# Reshaping a minibinder for a GRAM domain-containing protein

The target was a GRAM domain-containing protein from Thermoplasmata, possibly just one domain of it. Its binding site spanned several strands and neighbouring loops, mixing hydrophobic and charged side chains.

Target sequence: MIELEKGERVMLEKSANLRGAHRKVPGTLTITNRKLHFIPFLSHRSVTVCMEDIAGVEFVNGLIKKMKVTTEDREYVFSIREAAHVVSLVKALIGSPQDL

The starting minibinder, 78 residues long: MSDEDLDDLEEILMMMASSLSKKEYEEIEKDAIEFLRKLKDKIKSKEELKKWLERLVREEPIFAKVNLDKLFEFIDNN

Predicted structure:
Amino acid sequence: MIELEKGERVMLEKSANLRGAHRKVPGTLTITNRKLHFIPFLSHRSVTVCMEDIAGVEFVNGLIKKMKVTTEDREYVFSIREAAHVVSLVKALIGSPQDL
Amino acid sequence: MSDEDLDDLEEILMMMASSLSKKEYEEIEKDAIEFLRKLKDKIKSKEELKKWLERLVREEPIFAKVNLDKLFEFIDNN
């Protein structure tokens, strides 16, 4: 399903919900050293966010822990197990400018 | 239980339903049970919560692999 480029590695793959306009969308979040890739459970439309396009990553604490990913154009909110660790991973990958 | 609490429980079940392995399913299932433990004092009717859970899982195809037996066991024994 996900196509990897040369030198691209999967760092994490976890069940997650992506916040939609009216409802949450369950699916699988795959994090590579190059991108976030979300594949909805019952849909054909995936979401890809390249690390280079990420302007901010935040941990959102609460009963359901979340990762908020901000790009120039929009905001992605993922509900995911161990969200604080996931946020740390994404921050580390952004801070590794291997492609710049 | 508030509407927000029920929304949160549904969200955990959605992650359980989309789990990638038996290990991940079981980890999320434990999270669901721990969530119910934290809300123990807010559950006014065990029977109504169980009916709500059964209806949710029955009515939405995304929950096809979700099994409520362990959650019900916890609810019955809390």
């Amino acid at each position: 399903m996900i196509e990897l480029e040369k030198g691209e590695r999967v760092m994490l793959e976890k069940s997650a919900n992506l916040r939609g306009a009216h409802r949450k969308v369950p699916g699988t979040l795959t994090i590579t050293n190059r991108k976030l890739h979300f594949i909805p459970f019952l849909s054909h439309r995936s979401v890809t966010v390249c690390m280079e396009d990420i302007a901010g990553v935040e941990f959102v604490n609460g009963l359901i822990k979340k990762m908020k990913v901000t790009t120039e154009d929009r905001e992605y909110v993922f509900s995911i197990r161990e969200a604080a660790h996931v946020v740390s991973l994404v921050k580390a990958l952004i801070g590794s400018p291997q492609d710049l | 239980m508030s509407d927000e609490d029920l929304d949160d429980l549904e969200e955990i079940l959605m992650m359980m339903a989309s789990s990638l392995s038996k290990k991940e399913y079981e980890e999320i299932e434990k999270d669901a049970i721990e969530f119910l433990r934290k809300l123990k004092d807010k559950i006014k009717s065990k029977e109504e919560l169980k009916k709500w859970l059964e209806r949710l899982v029955r009515e939405e195809p995304i929950f096809a692999k979700v099994n409520l037996d362990k959650l019900f066991e916890f609810i019955d024994n809390n």

Every structure and binding outcome here was predicted by computer rather than measured. A script chose the substitutions, applying each set to the best design so far. Residues belong to the binder unless labelled as the target's.

## E11D

In helix 1, E11 touched target I64, hydrogen-bonded to target N17 and S79, and formed a salt bridge with target K24. The predicted effect of E11D was stronger binding, and it was kept. D11 retained those hydrogen bonds, added another to target N17 and paired with target R19, while M15 gained contact with target A16. The shorter acid probably fitted closer against the strand.

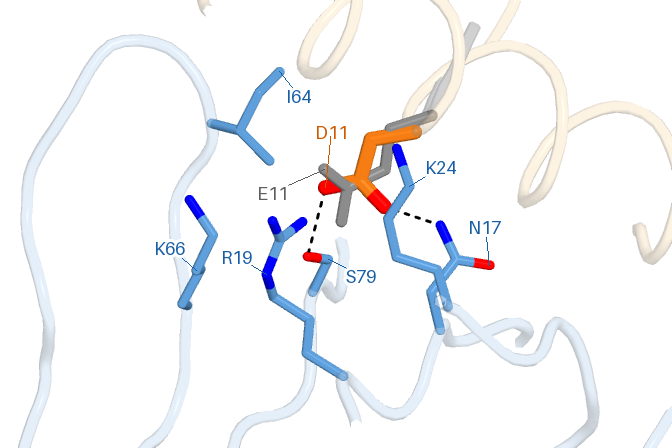
E11D, with the old side chain gray, the new one orange and target residues, including N17, R19 and S79, blue. Only one of the repeated predictions is pictured each time, with dashes for its possible hydrogen bonds; the text goes by what most predictions agree on, which may be fewer bonds.

## M15S + I28Y

M15 in helix 1 lay against target A16 and I80, with a backbone hydrogen bond to target S15. I28 in helix 2 touched target R81. This candidate looked like a large step backward in the prediction. No reliable binding arrangement emerged, perhaps because serine left a gap or tyrosine crowded the arginine.

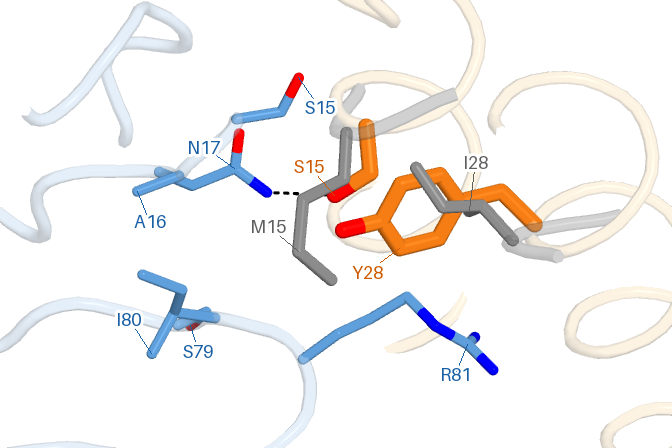
M15S + I28Y beside target A16, I80 and R81.

## M15I + I62M

M15 sat on target A16 and I80, and loop residue I62 on target F41 and L42. As I read the prediction, the pair was a heavy loss for binding. Both replacements still made contacts, but I15 missed target I80, and S18 lost its hydrogen bond to target S15. Branched isoleucine may have displaced the helix, though I62M could also have contributed.

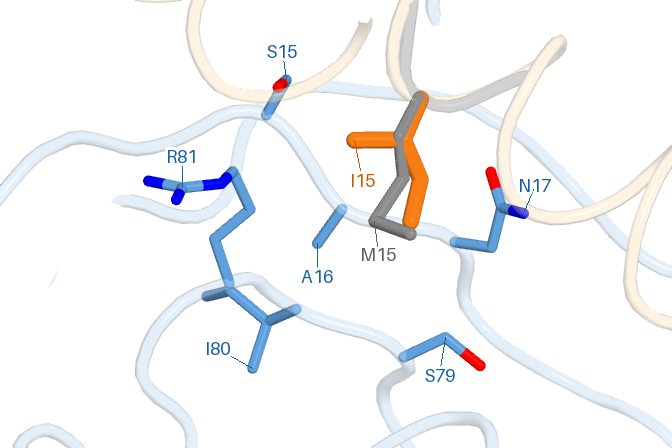
M15I among target S15, A16, N17 and I80.

## E4K

E4, early in helix 1, had no lasting contact with the target. Against the best design so far, E4K roughly tied on predicted affinity and was dropped. Lysine found no partner either, which probably explained the tie.

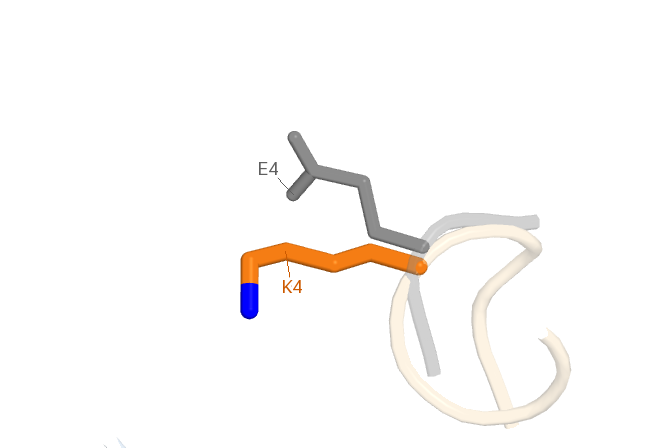
E4K, with no target residue near enough to draw.

## D11L + A17V

D11 bonded to target N17, S79 and R19, while A17, also in helix 1, grazed target F41. The expected effect was much weaker binding. The candidate had no convincing placement, plausibly because leucine could make none of aspartate's side-chain bonds.

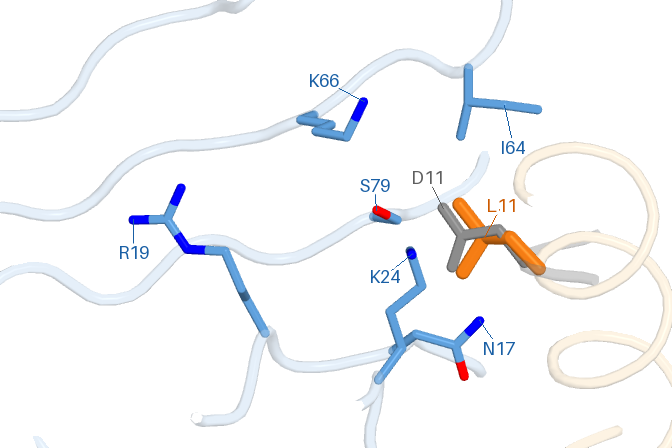
D11L near target N17, R19 and S79.

## D7Q + I28V + F35Q

D7 in helix 1 paired with target R19 and K24; in helix 2, I28 met target R81 and F35 met target L63. Honestly, the modelled candidate looked far worse. Its position became uncertain, perhaps from losing a charge and hydrophobic surface together.

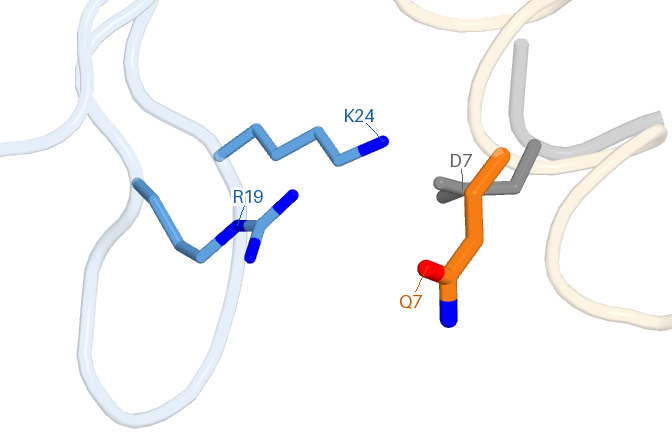
D7Q beside target R19 and K24.

## M14Y + M15S + I28D

M14 in helix 1 covered target K24, V25 and P26, M15 touched target A16 and I80, and I28 touched target R81. The way I saw it, this was a loss for predicted binding. D28 gained a salt bridge to target R81, but Y14 missed target V25, the serine hardly reached the surface, and D11 lost its bonds to target N17. The new charge pairing apparently could not compensate.

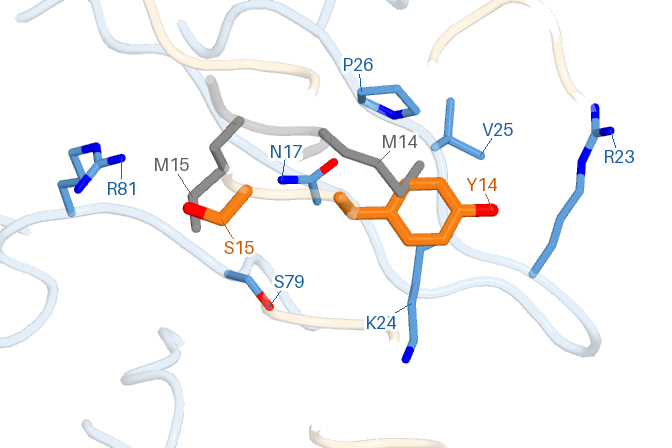
M14Y + M15S near target N17, K24 and P26.

## S45N

S45 sat in a loop without a steady target partner. S45N came out about level on computed affinity and was not kept. Asparagine likewise stayed clear of the interface.

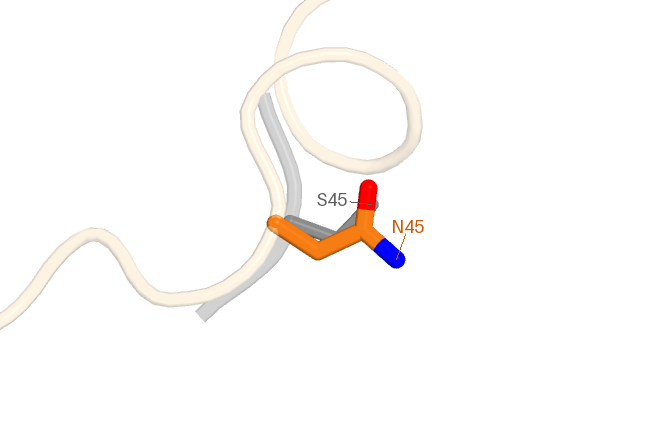
S45N, too far from the target for any of its residues to appear.

## I28V + R37E + E54K

I28 leaned on target R81, whereas R37 in helix 2 and E54 in helix 3 made no persistent target contacts. Binding was predicted to weaken sharply. V28 only brushed the arginine, and M15 lost target A16. Reduced packing was a plausible cause, although the charge reversals might have disturbed the binder itself.

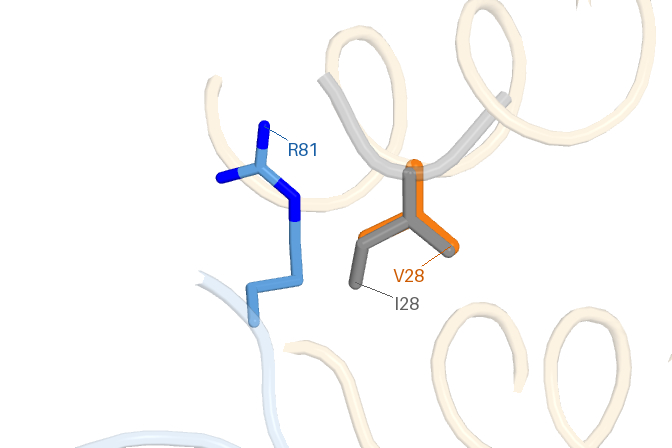
I28V beside target R81.

## E4K + E27N + K40R

E27 in helix 2 formed a salt bridge with target R81; neither E4 nor K40, later in helix 2, engaged the target. This candidate looked like an improvement in the prediction, and all three substitutions were carried forward. N27 rested against the arginine without a salt bridge, and the other two still lacked partners. These contacts did not explain the gain, and E4K alone had made little difference.

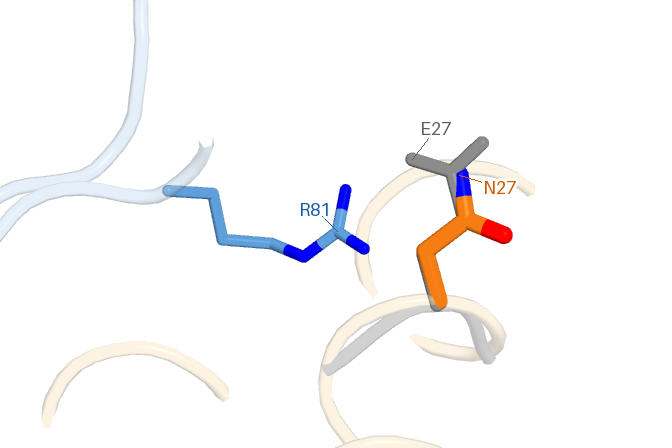
E27N next to target R81.

## D8L + I12M + I28F

D8 and I12 in helix 1 both touched target I64, and I28 touched target R81. To my eye, this was a major loss for modelled binding. No dependable complex emerged, suggesting that these spots could not accommodate all the new hydrophobic shapes.

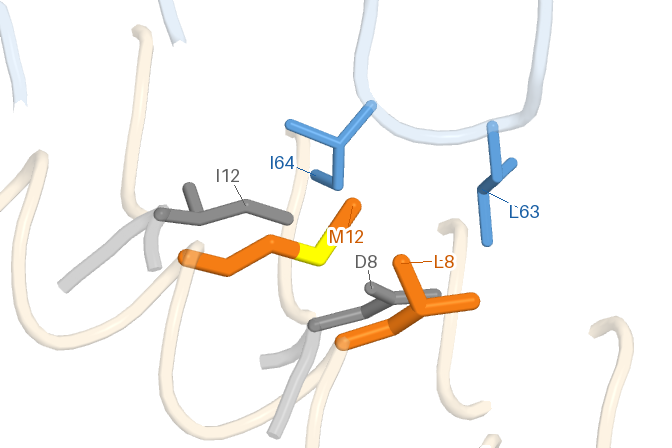
D8L + I12M by target L63 and I64.

## N27D + D31K

In helix 2, N27 touched target R81 and D31 formed a salt bridge with it. Against the best design so far, the candidate lost badly on predicted affinity. It found no clear binding position; K31 probably repelled the arginine despite the new acid nearby.

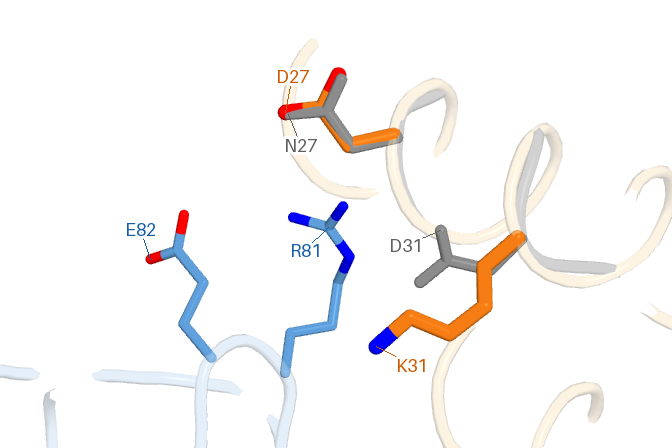
N27D + D31K, overlaid on the earlier design's pose, near target R81 and E82.

## D8S + L20F + I28N

Loop residue L20 nestled against target E13, K14 and T28, while D8 met target I64 and I28 met target R81. The computed effect was far weaker binding. With no trustworthy arrangement to inspect, crowding by phenylalanine or lost packing at the other positions remained guesses.

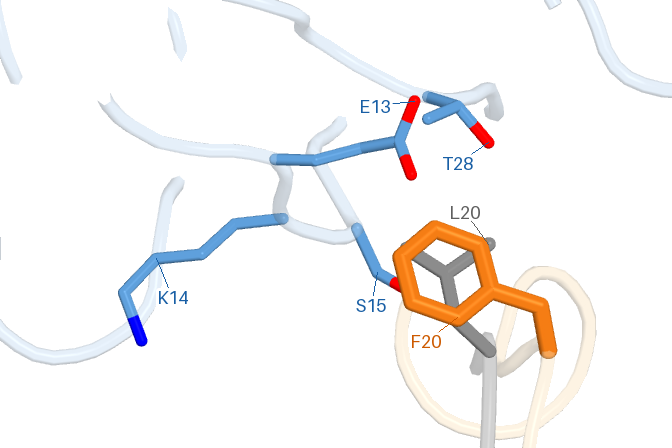
L20F among target E13, K14 and T28.

## D8E + I12M

D8 and I12 both rested on target I64. Lengthening them looked like a big step backward in the prediction. Both still touched it, and E8 added a hydrogen bond to its backbone and contact with target L63. However, M14 lost target N17 and M15 lost target I80, so the longer side chains may have nudged helix 1 out of place.

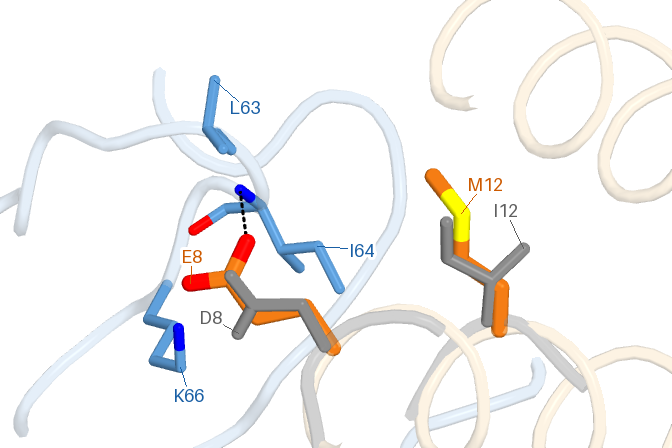
D8E + I12M near target L63, I64 and K66.

## S18T + D31K

S18 in helix 1 hydrogen-bonded to target S15 and sat against target G27 and F41; D31 paired with target R81. I read the result as a severe loss for predicted binding. As with the earlier D31K candidate, no clear complex formed, hinting at charge repulsion, though threonine's extra methyl might also have clashed.

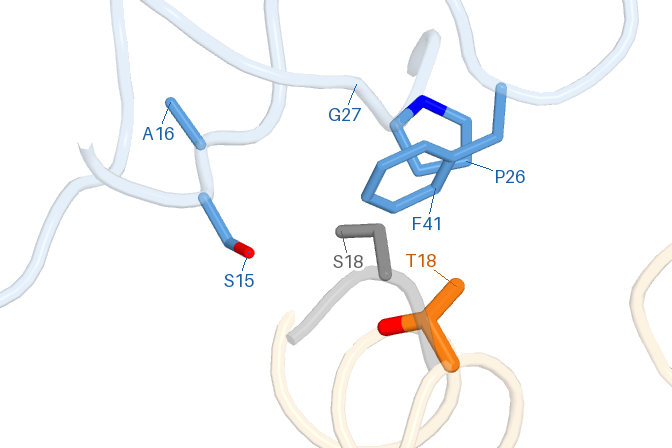
S18T beside target S15, G27 and F41.

## K38L + L39I

K38 and L39 in helix 2 only skimmed target L63. This candidate won on predicted affinity and became the best design so far. Both replacements still only skimmed that leucine, leaving the gain unexplained by contacts. A more hydrophobic edge or better internal packing may have helped.

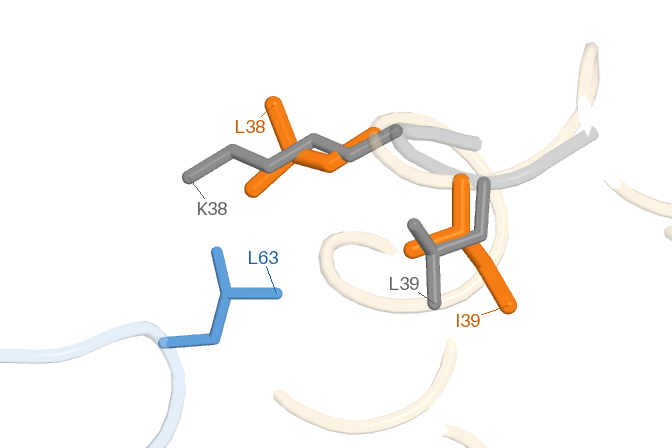
K38L + L39I near target L63.

## M15L + S19N + F35W

M15 contacted target A16, S79 and I80, loop residue S19 grazed target S15, and F35 lay on target L63. Binding was expected to become much weaker. W35 kept its partner and N19 had none, while L15 lost target S79, I80 and the backbone bond to target S15. Leucine may have lacked methionine's reach.

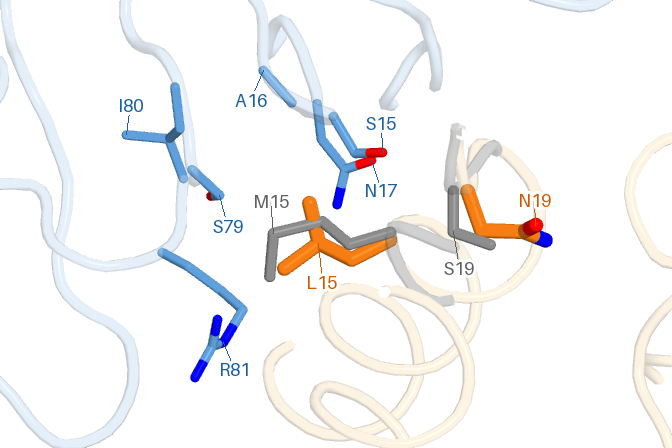
M15L + S19N among target S15, A16, S79 and I80.

## M14A + N27K

M14 spread across target N17, K24, V25 and P26, and N27 touched target R81. Frankly, the modelled candidate looked like a serious setback. It could not be placed reliably, perhaps because alanine gave up broad packing while lysine faced another positive charge.

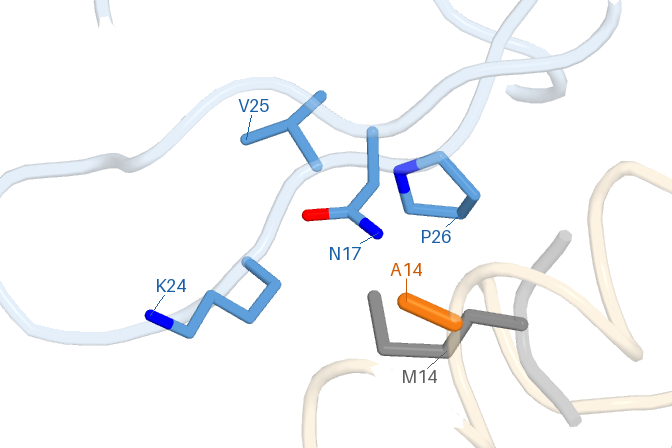
M14A beside target N17, K24, V25 and P26.

## D7E + I28D

D7 held target K24 through a salt bridge and a backbone hydrogen bond, while I28 touched target R81. I saw this as a steep loss for computed binding, with no credible bound arrangement. An earlier I28D candidate had kept one, so the longer acid at position 7 may have shared the blame.

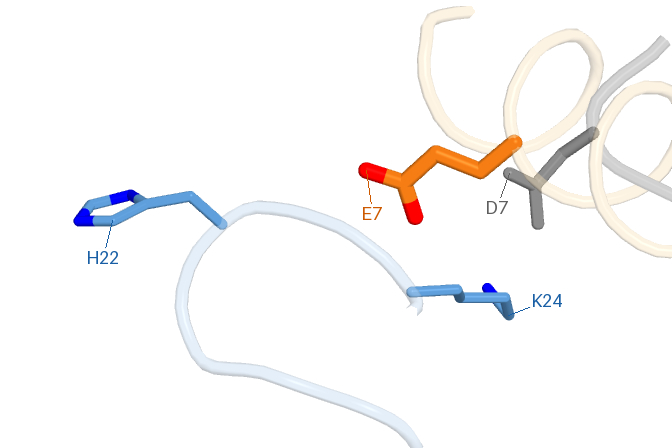
D7E near target H22 and K24.

## The final design: E4K + E11D + E27N + K38L + L39I + K40R

The best design overall carried these six substitutions and was predicted to bind far better than the start, with a confidently modelled interface.

Final sequence: MSDKDLDDLEDILMMMASSLSKKEYENIEKDAIEFLRLIRDKIKSKEELKKWLERLVREEPIFAKVNLDKLFEFIDNN

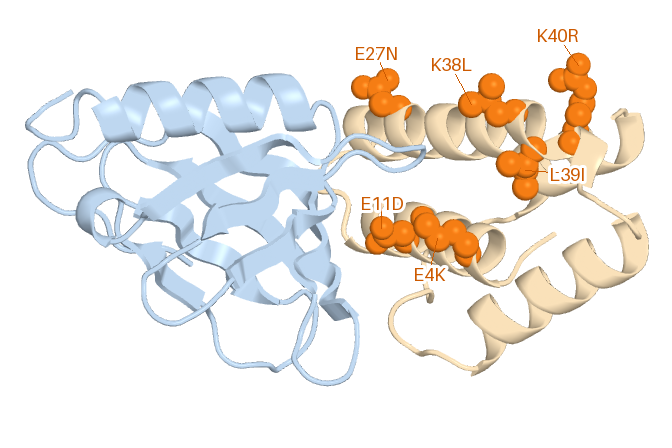
The final complex, with the target pale blue, the binder pale orange and substituted side chains as orange spheres.

## What this target wanted

The predictions favored a helix laid along the target's strands. A short acid suited position 11, hydrogen-bonding to target N17 and S79; E11D was the only gain traced to a single substitution. In the final design, D7, E10 and D11 all paired with target K24. Flexible M14 and M15 supplied broad packing, and small, polar S18 bonded to target S15 and G27.

Around that helix, hydrophobic contacts joined I12 to target I64, L20 to target T28, F35 to target L63, and I62 to target F41 and L42. Target R81 was best served by neutral N27, hydrophobic I28 and acidic D31.

The predictions argued against replacing M14, M15 or I28, lengthening positions 8 and 12 together, or putting lysine beside target R81. Those warnings all came from combined substitutions, so each residue's share remained uncertain.